Student: The surface our minibinder covers on CheW, a bacterial chemotaxis adaptor protein, is mostly exposed strands, with a little helix and loop. These are the two chains.
Target, CheW: MAHADTTETRQYLTFTLAGEVFGVDVAKVREILEWSSITKVPQTPEFMRGVINLRGSVVPVIDLRQKFGMPETERSINTCIIVVEVETGAETLVLGMLADSVQEVFELEGVNIEPAPRIGTKLDTSFLKGMGKRGDAFLMILDIDRVFGGDDLAGLAAAGERAA
Starting binder, 86 residues: GRRVRFLRRDVRLRDGDELVEAILSVLAMRDPDGETNLEVFVRGPDGRPYPWARAVVNVRVRLSEASFDDEDEVLRIALEVVRRAQ

In silico complex, binder last:
């Protein structure tokens, strides 16, 4: 009788990038900030918009739209910085991610996450856990630990140290 | 404009006769007129929701800007919401 359904229910923060809805596991989220002052750091990866000071710590802020091949994020009244923890194996790295808006937290069962089809937006599907379903709408569920490769993480860490 | 905060705090909650470790979280969204939506939820230290607290609880309250900026006050309201739902 054993169903192979070891479904794990998790909670996801939903946000938008260029009109598309994405989700990230709330266990990865530390806080959400309004966009205020982002300090540019020279000679950083294209998708790094700069750094912010978060209670005395320097936190790199990355532009997910640029990482995903979309036009860079434009500041608006809805723009937020989602501060996340990214696992790099032996370490946890703290990053800010720009989002056009934040929507809600919703609960999603693992069985309702389907493999992502190839998308014409040049999004690398290895960044995704898959596609989630909310009512009749789909959203892309990010695996934040897979969005940044080793070279990306090294570059972000080095830039953060230079700005400190 | 509308303000958004995400706050979390380690707490201990009652699960039957036991106290368990939990992470209380709230996504708070305040409109300029003070109407504030709180999406309150808990998860275990492993990041997974507890079976008795899977649902995200939506609560509407009116908060001044000072109250919304006060993390302890917002989290106290969120904790009260969770405890009443038990």
What does that surface offer?

Tutor: It mixes greasy patches with charge. Target residues L13, V26, I32, V102 and V105 are hydrophobic, while E8, E34, E85, E104 and E107 are acidic and R10 and R30 are basic. The binder answers mainly with its first three strands and a loop. Structures and binding effects alike are computed here, not measured, and they could be wrong.

Student: The starting design is the first parent. What about a candidate with R3->N, F41->K and R54->K?

Tutor: In the parent, R3 on strand 1 forms a salt bridge with target E34. F41 on strand 3 packs against Q11, V26 and V105, and R54, in a loop, only grazes Q11 and E107. The candidate is expected to be a much weaker binder, so the parent stays. The model finds no binding position it trusts, leaving no new contacts to read. One likely factor is that asparagine has no charge to pair with E34.

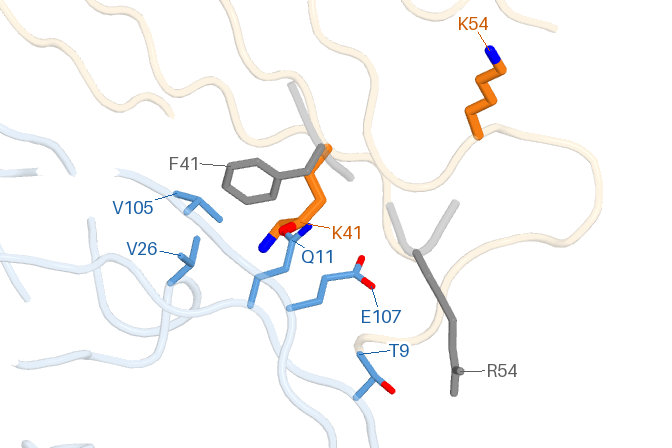
Close-up of F41->K and R54->K near target residues Q11, V26, V105 and E107, with the old side chains gray, the new ones orange and the target blue. Each close-up shows one of several predicted models, with close polar atoms joined by dashes; the text follows the consensus of the predictions, so the two can differ.

Student: Next, F6->P, L27->D and R54->V on that same parent?

Tutor: F6 on strand 1 lies against V29, R30, E31 and I32. L27 on strand 2 packs on L13, V102, E104 and V105, and R54 has its slight contacts with Q11 and E107. Predicted affinity is far lower, and the parent is kept. Again the placement is too uncertain to interpret. Aspartate at 27 probably hurts, since it would put a negative charge among hydrophobic residues and near acidic E104.

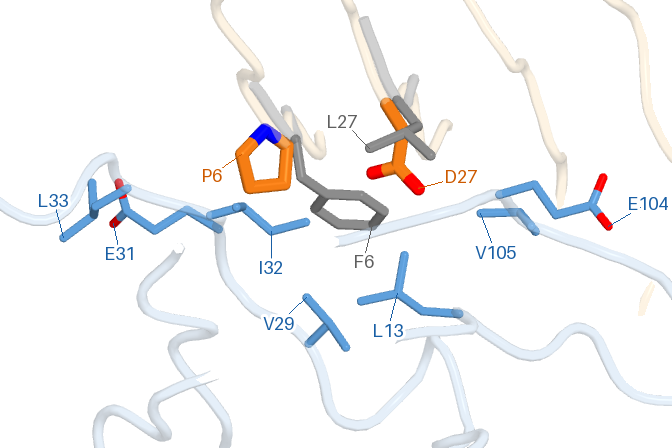
Close-up of L27->D and F6->P, laid onto the earlier design's pose, with target residues L13, I32, E104 and V105.

Student: And F6->N, M29->H and E39->S?

Tutor: F6 makes the contacts just described. M29 on strand 2 has a marginal contact with Q103. E39 on strand 3 packs on E104, despite their matching charges, and its side chain hydrogen-bonds to the backbone of V105. Together the three mutations are predicted to be strongly deleterious, and the parent is unchanged. No reliable pose emerges. Perhaps small, polar asparagine cannot replace the broad aromatic surface of F6.

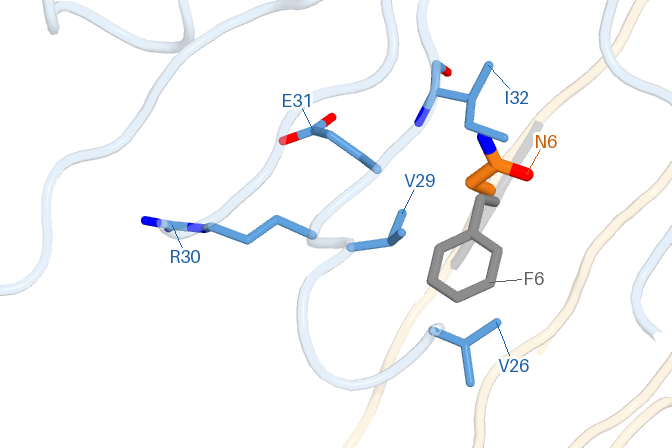
Close-up of F6->N, laid onto the earlier design's pose, with target residues V26, V29, R30, E31 and I32.

Student: Suppose we try larger rings: R8->W and L27->F, along with R43->Q.

Tutor: R8 on strand 1 does several jobs. It forms a salt bridge with E85, hydrogen-bonds to the backbone of V29, and packs on R30 despite the like charge. L27 fills its hydrophobic patch, and R43 on strand 3 lightly meets Q11, V26 and A27. This candidate is far inferior by the score, so the parent remains. Here the contacts are visible: W8 packs on R30 and bonds to its backbone, F27 keeps all of L27's partners and adds I32 and Q103, and Q43 matches R43. The extra contacts at 27 don't rescue it. Losing the charge pair with E85 may be the cost.

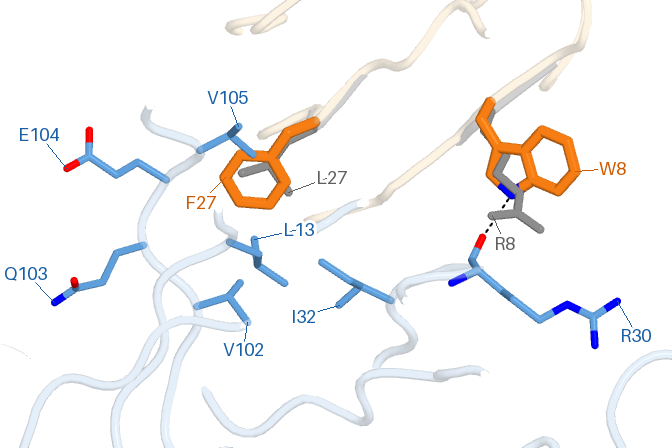
Close-up of L27->F and R8->W with target residues L13, R30, I32, V102 and V105.

Student: Then something gentler at 27: L27->I, with R8->M and D46->F?

Tutor: The same L27 and R8 contacts are at stake, while D46, in a loop, only brushes R10. The combination is predicted to be very harmful, and the parent holds. The model commits to no position for it. Methionine, like tryptophan, cannot form R8's salt bridge with E85, which is a plausible reason, though the effect of L27->I is not isolated.

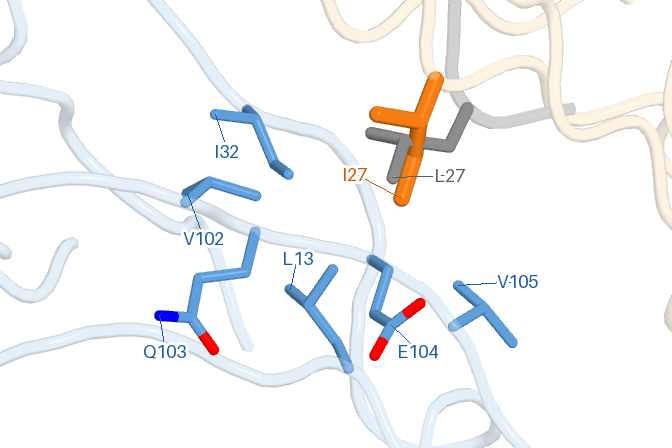
Close-up of L27->I with target residues L13, I32, V102, Q103, E104 and V105.

Student: What of V4->M, L27->N and A53->Y?

Tutor: V4 on strand 1 packs on I32 and V102, L27 sits in its usual patch, and A53, in a loop, barely reaches Q11. The prediction is a far weaker binder, with no change of parent. The modelled placement is not dependable. A polar asparagine in L27's hydrophobic surroundings is a likely contributor.

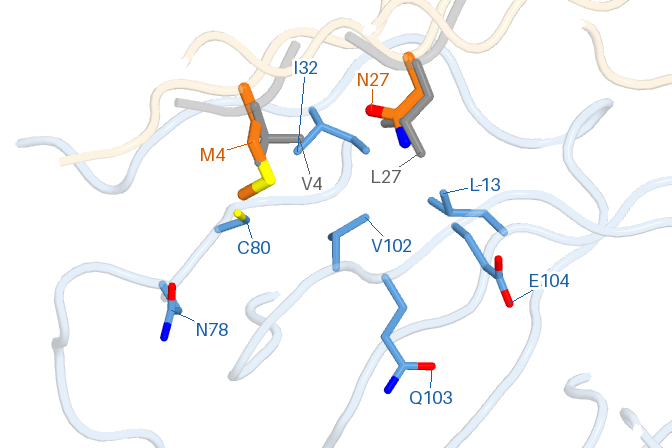
Close-up of L27->N and V4->M with target residues L13, I32, C80, V102 and E104.

Student: Now M29->K, F41->A and R76->D?

Tutor: M29 barely touches Q103, F41 packs on Q11, V26 and V105, and R76 on helix 2 has no steady target contact. This candidate is superior by the score and becomes the new parent, carrying all three mutations. K29 now hydrogen-bonds to the backbone of Q103, while A41 has only faint contact with Q11 and V105. Elsewhere, F6 also reaches V26, the backbones of V42 and D46 bond to Q11 and R10, and V4 loses I32. Lysine's ability to hydrogen-bond, which methionine's side chain lacks, may help, but the three mutations are not separated.

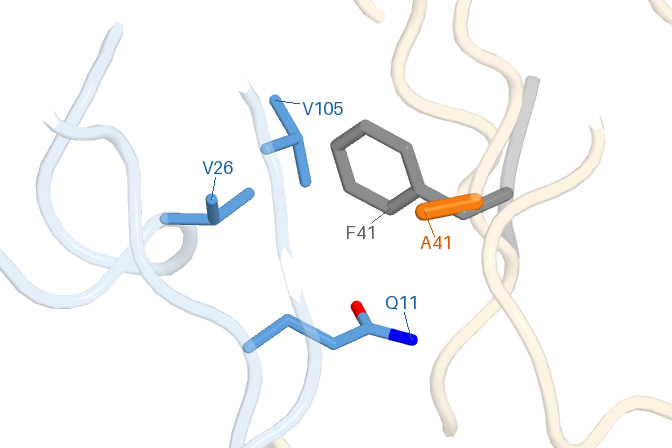
Close-up of F41->A with target residues Q11, V26 and V105.

Student: On this new parent, how about E39->Q, R43->L and S67->E?

Tutor: E39 still packs on E104 and bonds to the backbone of V105. R43 now packs on V26 and A27, and S67 on helix 1 has no steady contact. Predicted affinity is lower, so the parent stands. Q39 keeps E39's packing and hydrogen bond, L43 shifts to Q11, and E67 touches nothing steadily. R8 gains a bond to the backbone of A27 but loses its salt bridge with E85, which may explain the decline.

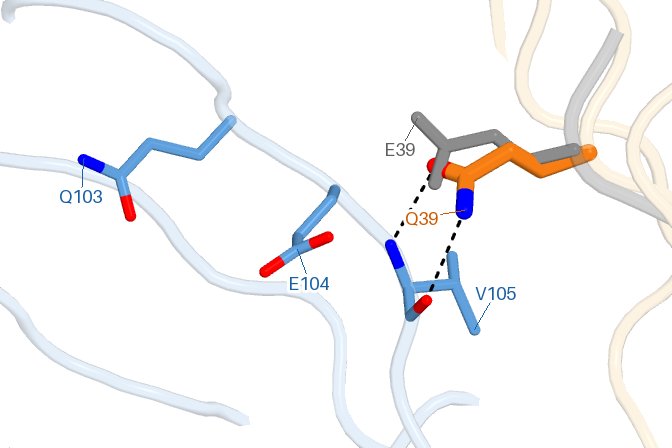
Close-up of E39->Q with target residues Q103, E104 and V105.

Student: Could E39->Q do better beside R2->F and A55->P?

Tutor: E39 has the contacts just given, while R2 and A55, both in loops, have no steady ones. The trio is predicted to be severely deleterious, and the parent is retained. With no trustworthy pose, the contacts do not explain why.

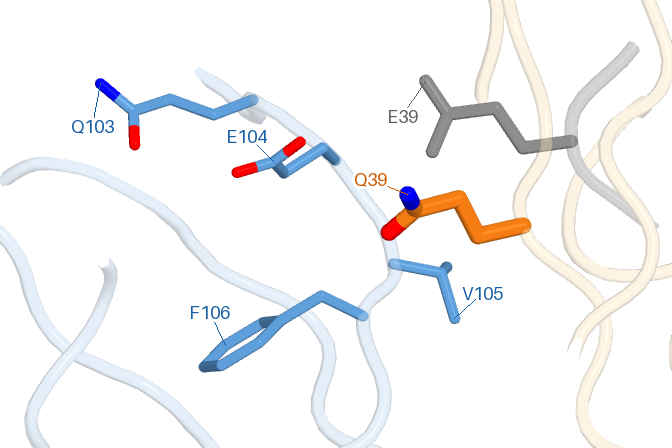
Close-up of E39->Q, laid onto the earlier design's pose, with target residues Q103, E104, V105 and F106.

Student: And with R2->F and L38->V instead?

Tutor: L38 on strand 3, like R2, makes no steady target contact, so E39 is again the only one of the three at the interface. Once more the candidate is expected to bind far more weakly, and the parent does not change. The pose is unresolved and the contacts offer no explanation. R2->F and E39->Q are common to both candidates, so neither can be singled out yet.

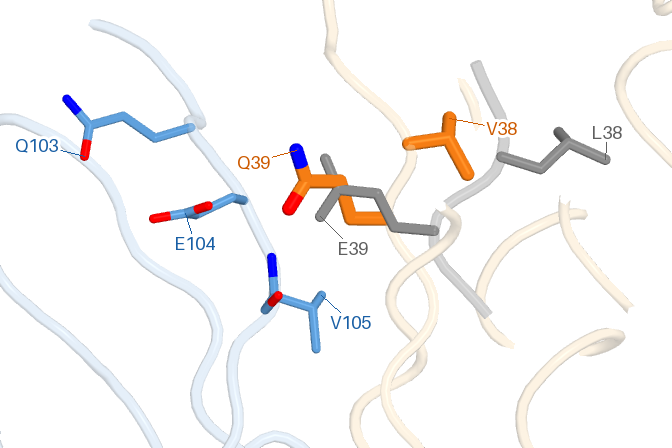
Close-up of E39->Q and L38->V, laid onto the earlier design's pose, with target residues Q103, E104 and V105.

Student: Let's look at strand 1: V4->W and R5->G, plus R43->E.

Tutor: In this parent V4 packs on V102, R5 lightly touches I32, and R43 packs on V26 and A27. The set is much inferior by the score, leaving the parent in place. W4 actually covers more, reaching I32, C80, V102 and Q103. G5 touches nothing, and E43 has only weak contact with Q11 and V26. R8 moves onto V26 and A27, giving up V29 and R30. Tryptophan's size may be accommodated only at R8's expense.

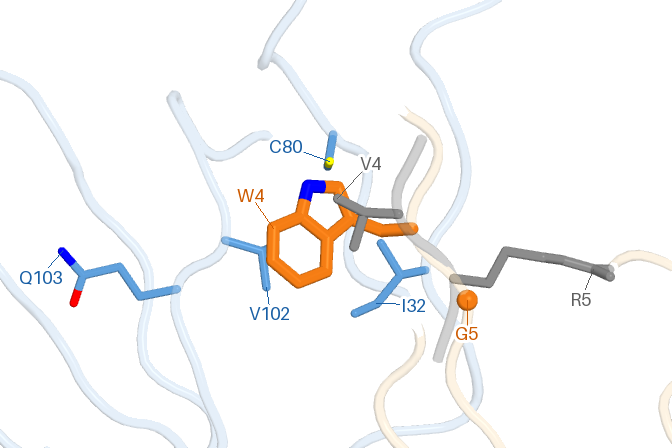
Close-up of V4->W and R5->G with target residues I32, C80, V102 and Q103.

Student: What about E39->N, R43->L and R84->A?

Tutor: E39 and R43 have the parent contacts already described, and R84 on helix 2 has none that are steady. This one is predicted to be harmful, though less drastically than many, and the parent stays. N39 still bonds to the backbone of V105 and packs on E104 and V105, while L43 keeps V26 and A27. K29, G47 and P49 each gain a contact, yet R8 loses E85 and its packing on R30. That lost charge pair is again a reasonable suspect.

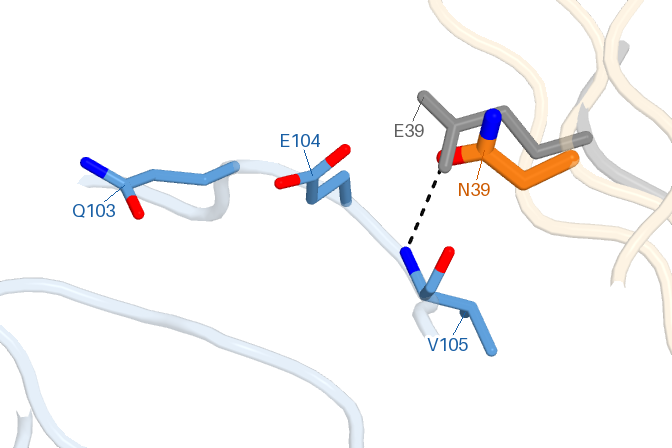
Close-up of E39->N with target residues Q103, E104 and V105.

Student: Let's return to E39->Q and A55->P, this time with D69->R.

Tutor: E39 is the residue at the interface; A55 and D69, the latter on helix 1, have no steady contact. The combination is predicted to be beneficial and becomes the parent, with all three mutations carried forward. Q39 retains the packing on E104 and the bond to V105's backbone, P55 just meets E107, and R69 stays clear of the target. K29 adds a bond to the backbone of V102, and R54 packs on T9 and E107. Glutamine probably helps by removing a negative charge near E104. Since E39->Q and A55->P also appeared beside R2->F in a failing candidate, R2->F looks suspect there.

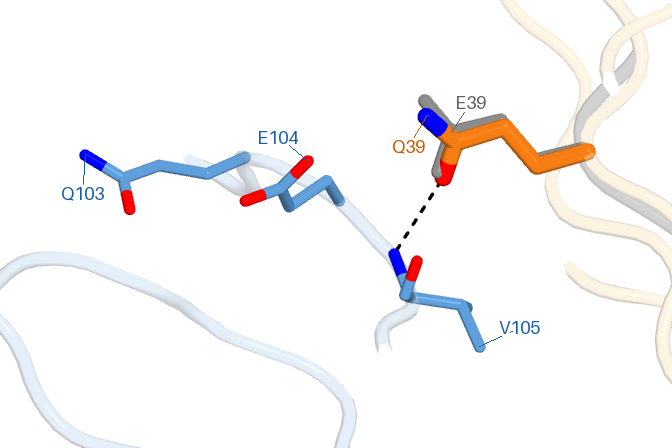
Close-up of E39->Q with target residues Q103, E104 and V105.

Student: From this parent, F6->I, R8->L and G47->K?

Tutor: F6 packs on V26, V29, R30, E31 and I32. R8 holds E85, V29's backbone and R30, and G47, in a loop, grazes R10. Predicted affinity drops sharply, so the parent survives. No credible pose is found. Leucine at 8 cannot pair with E85, a likely part of the loss.

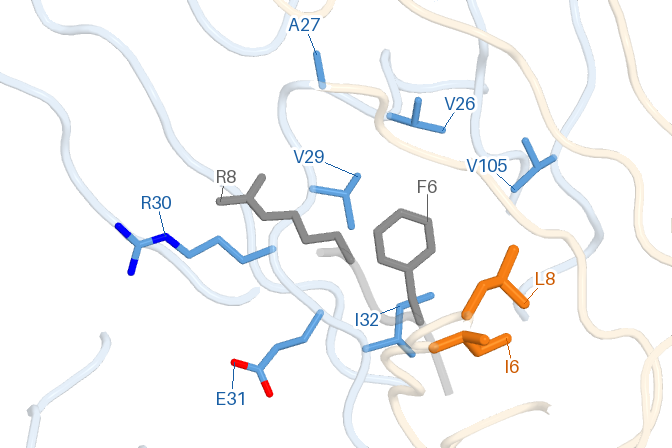
Close-up of F6->I and R8->L, laid onto the earlier design's pose, with target residues V26, V29, R30, E31 and I32.

Student: And F6->Y, K29->M and P55->R?

Tutor: F6 has those same five partners, K29 bonds to the backbones of V102 and Q103, and P55 scarcely touches E107. The candidate is expected to be a weaker binder, and the parent is kept. Y6 loses only V26, M29 merely packs on Q103, and R55 packs on E107 while R54 loses its salt bridge there. Methionine's inability to replace lysine's hydrogen bonds may matter.

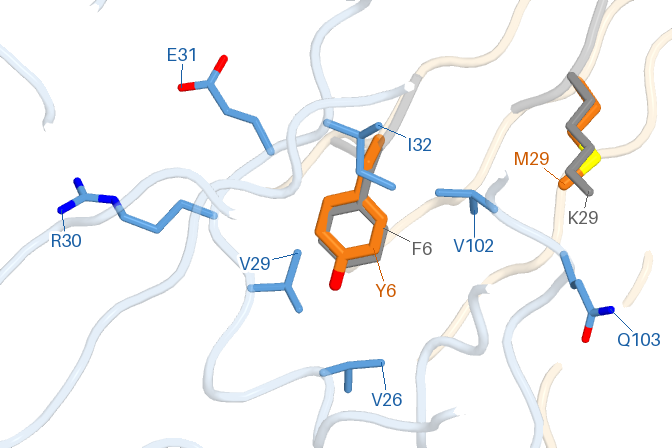
Close-up of F6->Y and K29->M with target residues V26, V29, I32, V102 and Q103.

Student: So which design comes out on top?

Tutor: The current parent, with M29->K, F41->A, R76->D, E39->Q, A55->P and D69->R. It is predicted to bind far better than the start, with a confidently modelled interface.
Best design: GRRVRFLRRDVRLRDGDELVEAILSVLAKRDPDGETNLQVAVRGPDGRPYPWARPVVNVRVRLSEASFRDEDEVLDIALEVVRRAQ

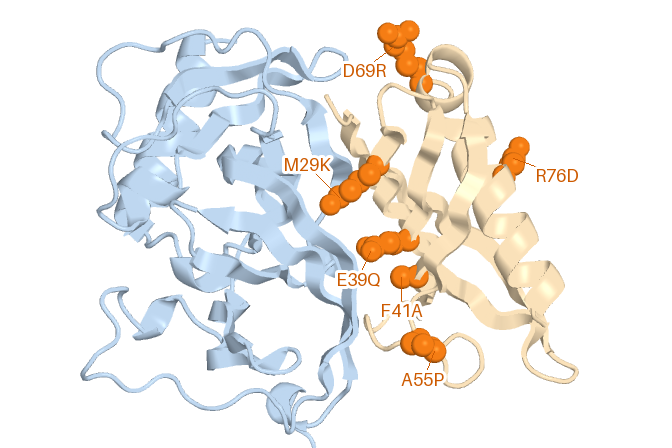
The whole complex, with the target pale blue, the binder pale orange and the side chains that differ from the start shown as orange spheres.

Student: What does this target want from a binder, then?

Tutor: The predictions favor basic side chains facing its acids: R3 for E34, R8 for E85, R48 for E8 and R54 for E107. Every candidate replacing R8 scores far worse, though always with other mutations present. They also favor a large aromatic at 6, where even tyrosine appears in a weaker candidate, and leucine at 27, where D, N, I and F all appear in much weaker ones. At 29, lysine can bond to the target's backbone. At 39, glutamine keeps a hydrogen bond without adding negative charge near E104, but it cannot rescue a poor combination.

Student: And what should we avoid?

Tutor: Acidic or polar groups at 27, the loss of R8's charge, and bulk at 4 added just to gain contacts. Position 41 seems to tolerate alanine, while lysine there appears only in a failing set. Replacing R43 never accompanies an improvement, but its own effect is not isolated. More contact is not automatically better: W4 and F27 both touch more of the target, in candidates predicted to bind far more weakly.